# Nanobody mutations against a DUF1643 domain-containing protein

A methionine, its flexible, sulfur-bearing side chain carried on a helix, marks the site of interest on this DUF1643 domain-containing protein from Actinomycetota. Every structure and outcome here is computed rather than measured, with each effect taken from a comparison of how predicted interfaces score.

Target sequence: MTETSAGPWGEASATFSDDRVYRYVLTRTWDVALPSVNFLMLNPSTADAFQLDPTNRRCVGFAQRWGYGSMVTTNIFAFRSTDPVGLRTAADAVGPENDDAILSAAMNADLVIAAWGTHGELQGRGKAVREMLGGAGIALHALRLTKAGHPGHPLYVAGDTLPTTWT

Starting nanobody: QVQLVESGGALVQPGGSLRLSCAASGFTFSTYVTSWYRQAPGKEREWVAAILSSGSSTSYEDSVKGRFTISRDDARNTVYLQMNSLKPEDTAVYYCARLEIRRGSVDTYWGQGTQVTVSS

A model of the two together, with the target as the first chain:
Amino acid sequence: MTETSAGPWGEASATFSDDRVYRYVLTRTWDVALPSVNFLMLNPSTADAFQLDPTNRRCVGFAQRWGYGSMVTTNIFAFRSTDPVGLRTAADAVGPENDDAILSAAMNADLVIAAWGTHGELQGRGKAVREMLGGAGIALHALRLTKAGHPGHPLYVAGDTLPTTWT
Amino acid sequence: QVQLVESGGALVQPGGSLRLSCAASGFTFSTYVTSWYRQAPGKEREWVAAILSSGSSTSYEDSVKGRFTISRDDARNTVYLQMNSLKPEDTAVYYCARLEIRRGSVDTYWGQGTQVTVSS
Repeated sequence: MTETSAGPWGEASATFSDDRVYRYVLTRTWDVALPSVNFLMLNPSTADAFQLDPTNRRCVGFAQRWGYGSMVTTNIFAFRSTDPVGLRTAADAVGPENDDAILSAAMNADLVIAAWGTHGELQGRGKAVREMLGGAGIALHALRLTKAGHPGHPLYVAGDTLPTTWT
Repeated sequence: QVQLVESGGALVQPGGSLRLSCAASGFTFSTYVTSWYRQAPGKEREWVAAILSSGSSTSYEDSVKGRFTISRDDARNTVYLQMNSLKPEDTAVYYCARLEIRRGSVDTYWGQGTQVTVSS
């Protein structure tokens, strides 16, 4: 099910499972004439999707500085959890509609930023998502790579960081 | 037994059009991407276009945007590649591939290919 909210930061929408255990897509649009960016992160929090938490505020800042007019947030795990430990104990951390949501968002975006961090190794999920998007012709970018080669979380990079192709 | 079969390859003149088909049979998995790839003589296989198994999401390699259109017919389990304004550099064997998404892996299936030749 999809919920919408309007405000000074633009129009937002979020798509949840019927039981609200999963959040598949969060979109925020402030200029429909400009291109879109998809941030593909680890998992959604249990907090209100329409409040700008520190991570979402950071991503909006990047998108605006880079000249984008909308931002779509997706996650390699759609299970709503405050910390990554919940992903290990969930019966299904990915969510039954999440692969479709990831592919649809990435195929419709003008830029896709991978930012799921080291916990993306859980269940081989980060590798599977990267392979799936590669097969759909989607070039992934990252803000930075960790020492082990994982695409880093937006809060750990400088605000003037530019995205680079993840090779 | 799963199978992808490409058809529709032919010899055409520059500026001409072709429609390729990729017929799928034996598959039961519902979330997948169908992609077209092509391989010119002496070159590596390159990705051309993709379509998601649901909705209308598509993507294209830059050199074919505006000339090629990927589409699907769910009733016939067939994906099409409409190729217009063909150029000699489009000459290649065209392969369809189906990527089935599983939670910890992606399974990829390939067709046998169909030859497209664009020459005057």

The model cannot place the starting nanobody on the target with confidence. Each candidate is made from the current lead, the best design so far, and compared with it. All mutations are in the binder.

Candidate 1. With p.Ile101Asn + p.Ser105Ile + p.Val106Tyr, all in CDR3, computed binding goes down. The loop exchanges a hydrocarbon side chain for an amide and gains bulk at two other positions. Neither this design nor its parent has a reliable placement, so contacts cannot explain the difference, and the starting nanobody remains the current lead.

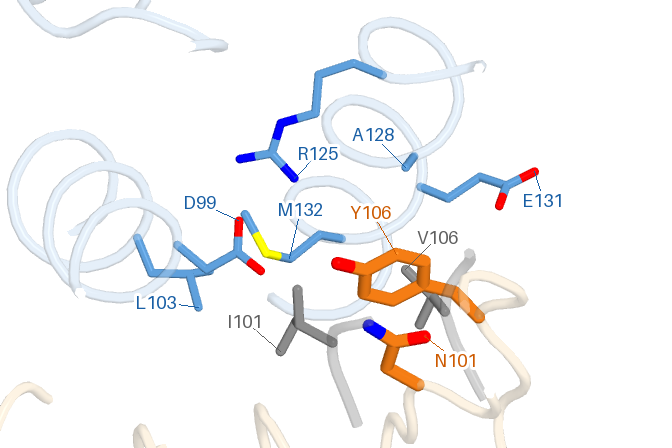
The mutations p.Val106Tyr + p.Ile101Asn, with old side chains in gray, new ones in orange, and target residues including Asp99, Ala128 and Met132 in blue. Each close-up shows one of several predicted models, with close polar atoms joined by dashes; a bond that most other predictions lack is treated as absent in the text.

Candidate 2. The combination p.Ile51Val + p.Ile101Lys + p.Arg103Asn is inferior by the score. It trims a CDR2 side chain and moves a positive charge along CDR3. Again the complex is too uncertain to interpret, and the mutations are dropped.

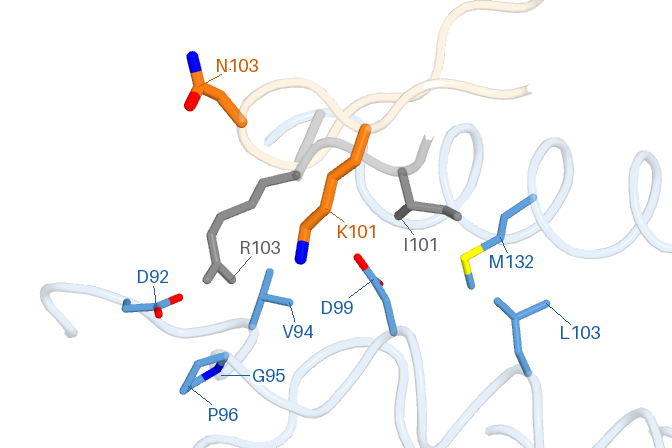
The mutations p.Arg103Asn + p.Ile101Lys, with target residues including Asp92, Val94, Asp99 and Met132.

Candidate 3. The CDR3 mutation p.Ser105Thr makes the nanobody far more likely to bind, by the model. The complex now has a defined arrangement, yet the threonine only grazes target Ala128, too little to explain the gain. Its β-branched side chain may restrict the loop to a shape that fits the target. This becomes the current lead.

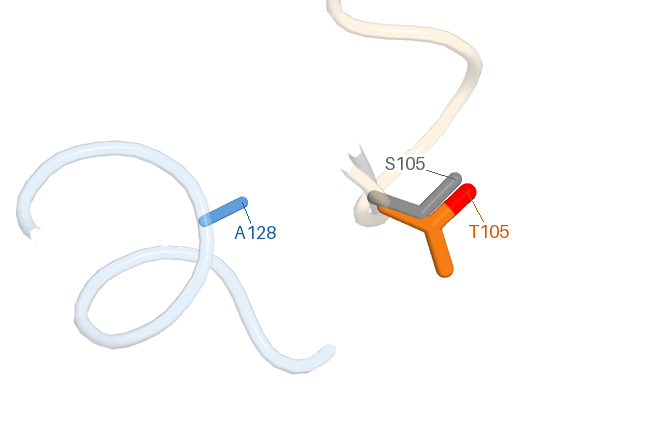
The mutation p.Ser105Thr beside target Ala128.

Candidate 4. Together, p.Ser54Ala + p.Leu99Tyr + p.Arg103Ser are predicted to weaken binding greatly. In the current lead, Ser54 of CDR2 hydrogen-bonds to target Asp100, Leu99 of CDR3 rests against target Met132 and Gly135, and binder Arg103 has no consistent partner. The mutant has no reliable placement. Alanine lacks the hydroxyl that suits the aspartate, but the loss cannot be assigned to one mutation.

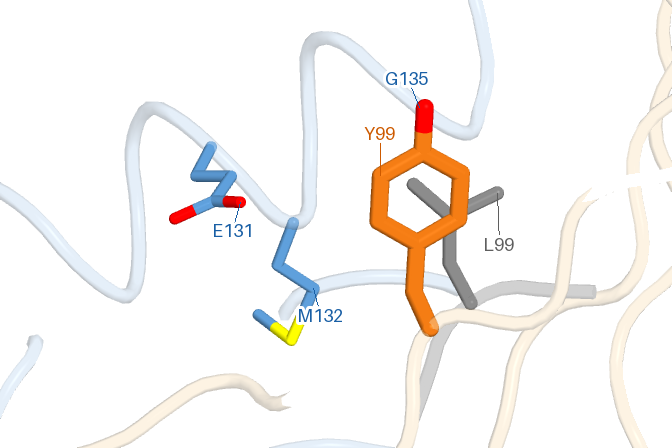
The mutation p.Leu99Tyr with target Glu131, Met132 and Gly135.

Candidate 5. With p.Ser57Asp + p.Leu99Val + p.Ile101Val, computed binding goes down sharply. In CDR2, Asp57 keeps the serine's contacts with target Met107 and Asn108 and adds a hydrogen bond to target Ser104. Binder Val101, like the isoleucine, lies against target Asp99 and Met132. However, binder Val99 retains only target Gly135, binder Val33 loses target Met132, and framework Trp47 loses its hydrogen bond to the target Gly135 backbone. Looser packing around the methionine may outweigh the added polar contact.

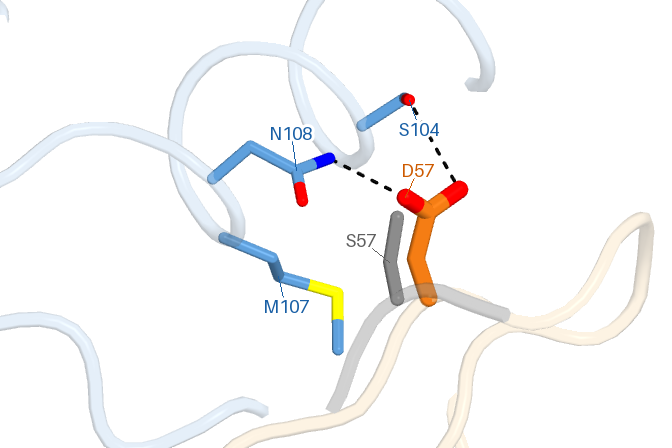
The mutation p.Ser57Asp with target Ser104, Met107 and Asn108.

Candidate 6. On its own, p.Leu99Tyr is expected to hurt considerably. The tyrosine touches target Gly135 but gives up the leucine's contact with target Met132. In CDR1, Thr31 also loses target Asp100 and Val33 loses target Met132, which suggests that in this background the larger ring shifts how the nanobody sits.

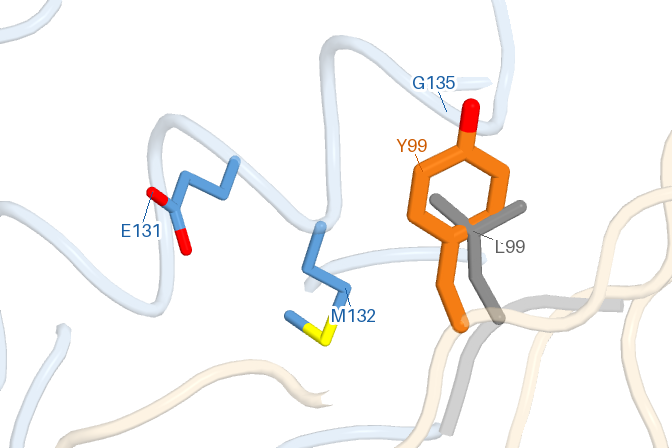
Target Glu131, Met132 and Gly135 around p.Leu99Tyr.

Candidate 7. The CDR2 mutation p.Leu52Phe is far inferior by the score. The leucine nestles against target Leu103, Ser104 and Met107, a largely nonpolar patch of helix, whereas with phenylalanine the model finds no convincing complex. Both side chains are hydrophobic, so the likely problem is the size and flat shape of the ring.

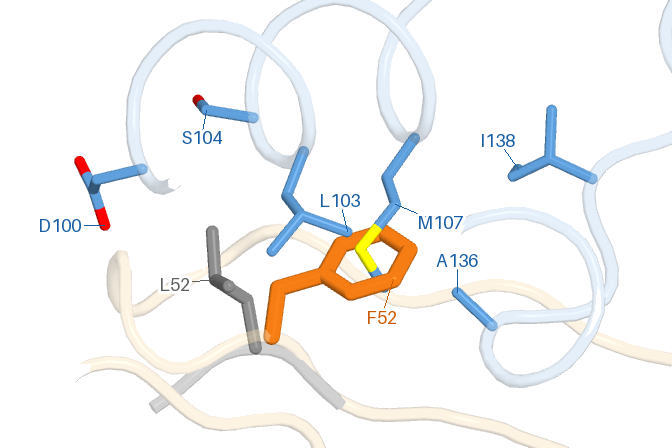
The p.Leu52Phe variant laid onto the earlier design's pose, with target residues including Leu103, Ser104 and Met107.

Candidate 8. Introducing p.Thr31Trp + p.Ser59Phe + p.Ile101Arg, one in each CDR, leaves the nanobody much less likely to bind, by the model. Beforehand, binder Thr31 touches target Asp99 and Asp100, binder Ser59 hydrogen-bonds to the target Ala136 backbone, and binder Ile101 meets target Asp99 and Met132. Afterward the placement is uncertain. Arginine might seem suited to the nearby aspartate, but all three replacements add bulk and may crowd the interface.

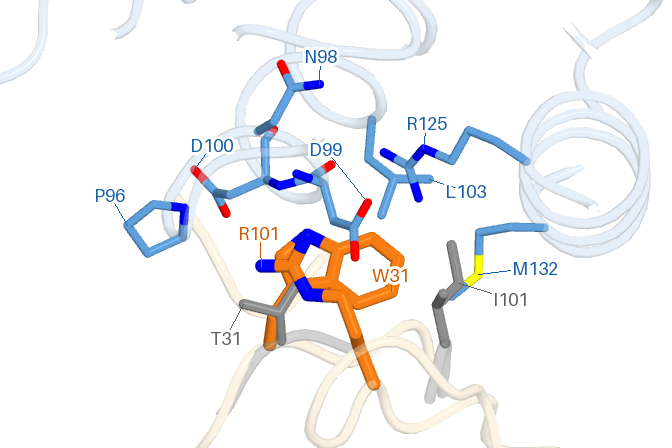
The mutations p.Ile101Arg + p.Thr31Trp overlaid on the earlier pose, with target residues including Asp99, Asp100 and Met132.

Candidate 9. The CDR2 set p.Ser57Phe + p.Thr58Val + p.Ser59Ile is predicted to weaken binding substantially. Binder Thr58 only brushes target Met107, but the flanking serines hydrogen-bond to target Asn108 and the target Ala136 backbone. The nonpolar replacements cannot make those side-chain bonds, a plausible reason why no dependable arrangement emerges.

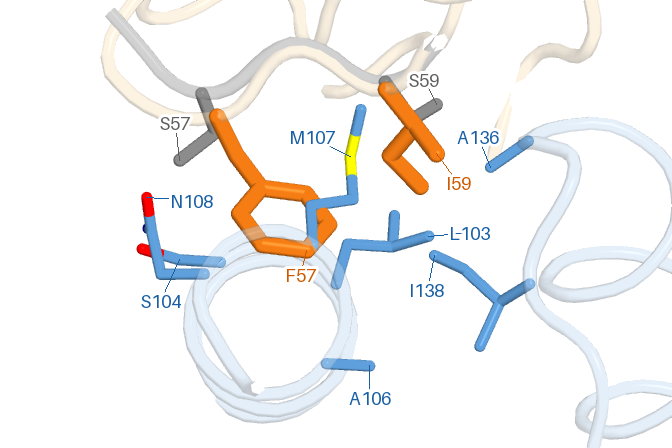
The mutations p.Ser57Phe + p.Ser59Ile superposed on the earlier pose, with target residues including Met107, Asn108 and Ala136.

Candidate 10. With p.Glu100Asp in CDR3, computed binding goes down steeply. The glutamate makes only glancing contact with target Met132, yet shortening it by a methylene, with the charge intact, leaves the whole complex in doubt. The contacts do not explain this, though an effect on loop shape is possible.

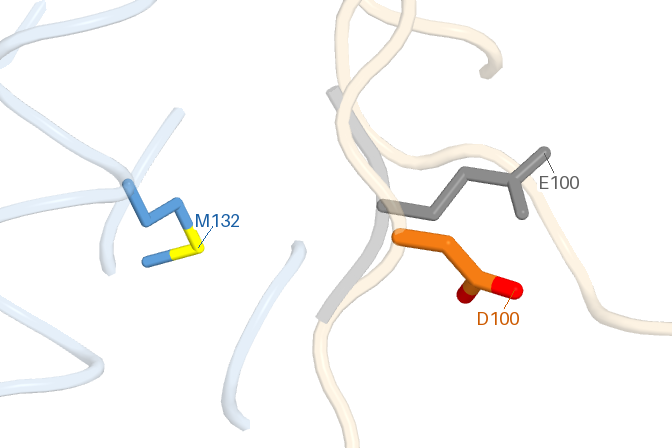
The mutation p.Glu100Asp beside target Met132.

Candidate 11. The single mutation p.Ser57Tyr is expected to hurt badly. The serine sits against target Met107 while hydrogen-bonding to target Asn108, and the tyrosine variant cannot be placed reliably. Tyrosine still has a hydroxyl but holds it much farther from the backbone, probably beyond the position that bond requires.

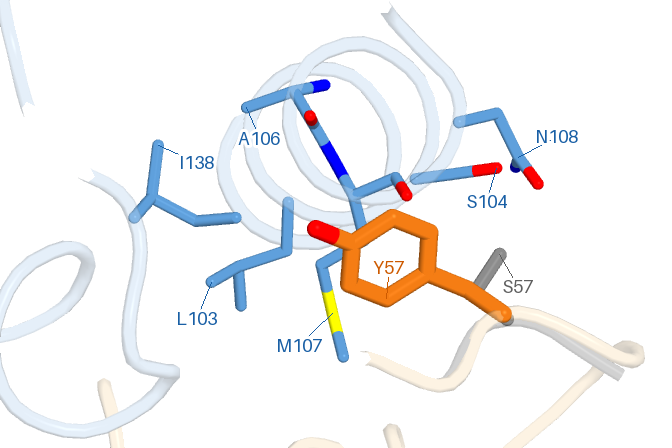
The p.Ser57Tyr variant laid onto the earlier pose, with target residues including Ser104, Met107 and Asn108.

Candidate 12. The CDR3 mutation p.Val106Arg is greatly inferior by the score. Valine fits against target Ala128, Glu131 and Met132 on one face of a helix. Arginine could in principle pair with the glutamate, but the model gives no trustworthy complex, suggesting that compact nonpolar packing matters more here than complementary charge.

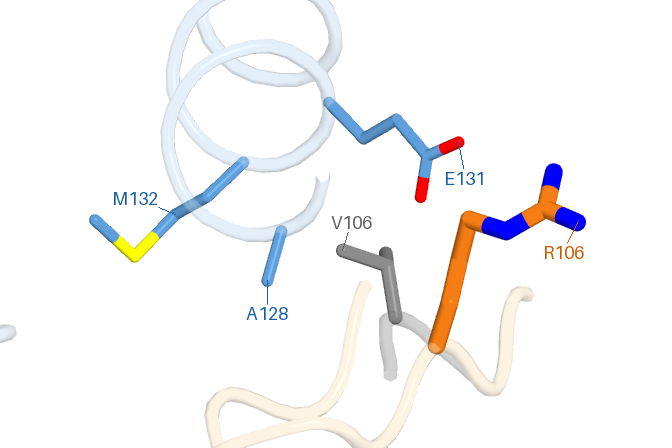
The mutation p.Val106Arg with target Ala128, Glu131 and Met132.

Candidate 13. With p.Ser59Trp, the nanobody is far less likely to bind, by the model. The serine's hydrogen bond to the target Ala136 backbone gives way to an ill-defined interface. Reaching a main chain with so short a residue requires a close approach, which an indole probably obstructs.

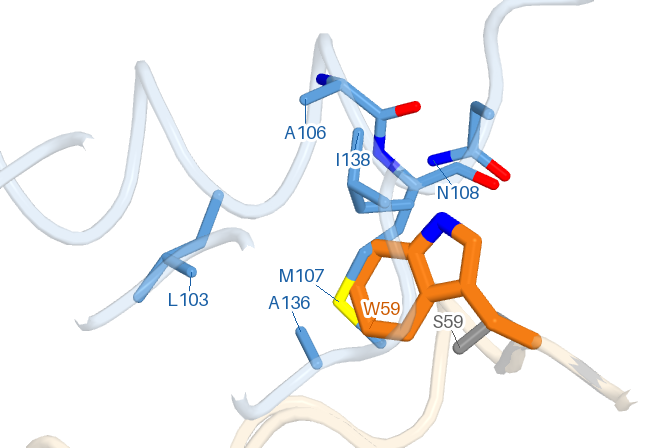
The p.Ser59Trp variant overlaid on the earlier pose, with target residues including Met107, Ala136 and Ile138.

Candidate 14. The mutation p.Val106Trp is predicted to weaken binding severely. The valine's packing with target Ala128, Glu131 and Met132 is replaced by no clear arrangement. Since tryptophan is uncharged and largely hydrophobic, excess size is the simplest explanation it shares with arginine.

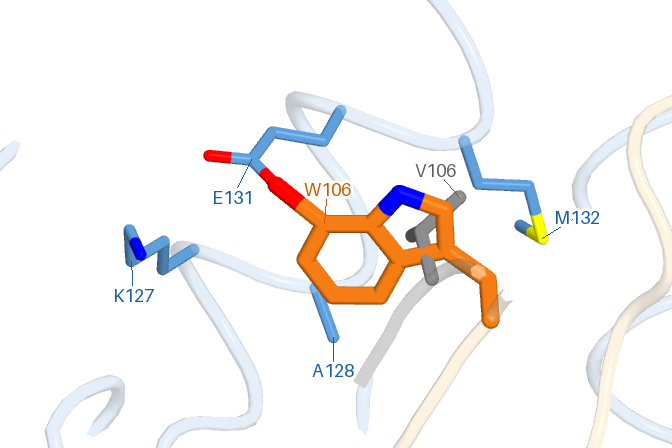
The mutation p.Val106Trp with target Lys127, Ala128, Glu131 and Met132.

Candidate 15. The combination p.Phe29Tyr + p.Leu99Tyr + p.Gly104Ser is superior by the score. Binder Gly104 only skims target Gln123, Gly124 and Ala128, whereas the new serine hydrogen-bonds to the Gln123 backbone. Neighboring binder Arg103 gains a salt bridge to target Asp92, packing with target Val94 and a backbone hydrogen bond to target Arg125. Binder position 29, in CDR1, has no persistent contact before or after, and binder Tyr99 and Val33 again lose target Met132. Because the same Tyr99 is unfavorable alone, one or both companions appear to compensate, perhaps by anchoring CDR3, though neither is isolated. All three mutations join Thr105 in the current lead.

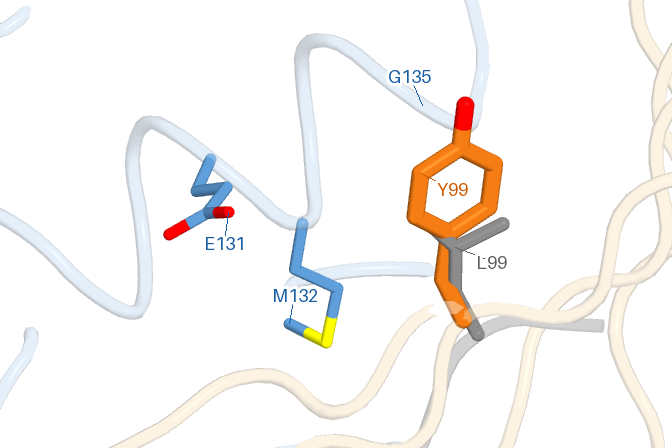
The p.Leu99Tyr site with target Glu131, Met132 and Gly135.

Candidate 16. With p.Val106Ala, computed binding goes down a long way. The valine still lies against target Ala128, Glu131 and Met132 in the current lead, while the alanine variant has no secure placement. Alanine is probably too short to cover this patch, so, with arginine and tryptophan in view, the position seems to need intermediate size.

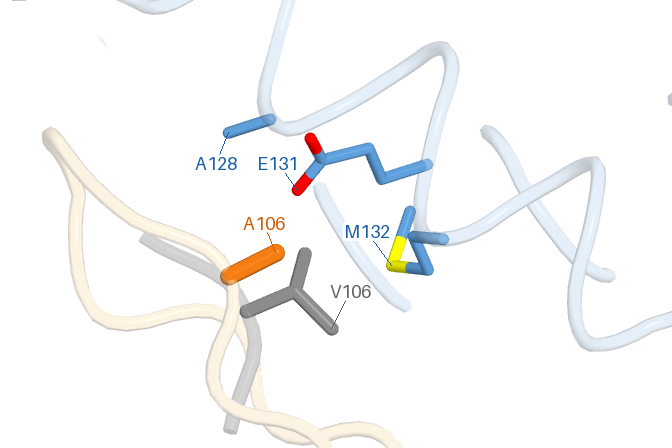
The mutation p.Val106Ala with target Ala128, Glu131 and Met132.

Candidate 17. Combining p.Leu52Asn + p.Tyr99Leu + p.Ser104Gly is expected to hurt greatly. A polar amide replaces the leucine that meets target Leu103, Ser104 and Met107, while the two reversions remove the ring at target Gly135 and the serine bonded to target Gln123. The complex becomes uncertain. Binder Leu99 and Gly104 are tolerated in candidate 3, so suspicion falls on the asparagine, although it is not tested alone. The current lead stays.

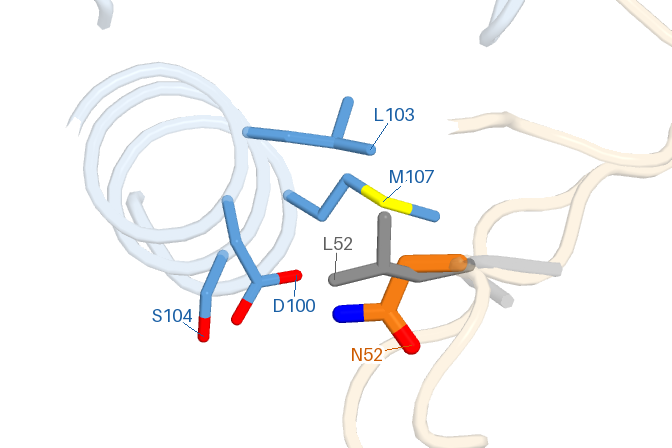
The mutation p.Leu52Asn with target Asp100, Leu103, Ser104 and Met107.

The best design overall is candidate 15, which carries p.Phe29Tyr + p.Leu99Tyr + p.Gly104Ser + p.Ser105Thr. It is far superior to the start by the score, and its interface is predicted with confidence.

Final sequence: QVQLVESGGALVQPGGSLRLSCAASGFTYSTYVTSWYRQAPGKEREWVAAILSSGSSTSYEDSVKGRFTISRDDARNTVYLQMNSLKPEDTAVYYCARYEIRRSTVDTYWGQGTQVTVSS

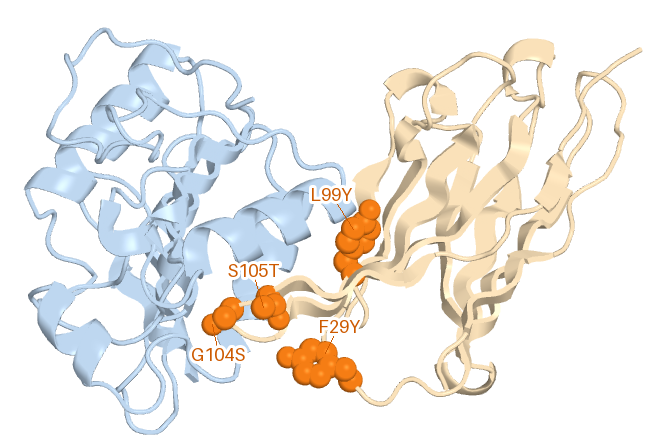
The whole final complex, with the target in pale blue, the binder in pale orange and the side chains that differ from the start as orange spheres.

Against this target, the predictions favor medium-sized aliphatic side chains on the helices. Binder Leu52 covers target Leu103 and Met107, while binder Ile101 and Val106 both meet target Ala128 and Met132. Binder Val33, Trp47 and Ala50 gather around target Ala136, although no mutation tests them.

Around that packing, the model favors small hydrogen-bonding residues. Binder Ser54 reaches target Asp100, and binder Ser57 reaches target Ser104 and Asn108. Binder Ser35, Ser59 and Ser104 engage the target backbone at Gly135, Ala136 and Gln123, respectively. In the final CDR3, Arg103 supplies a positive charge for target Asp92 and Asp99, and binder Glu100 and Thr105 are strongly preferred to aspartate and serine, respectively, despite scant contact.

The predictions argue against aromatic bulk at binder positions 52, 57 and 59, against anything much larger or smaller than valine at 106, and against tyrosine at 99 without its accompanying mutations. They favor a close fit of compact hydrophobic side chains, edged with serines.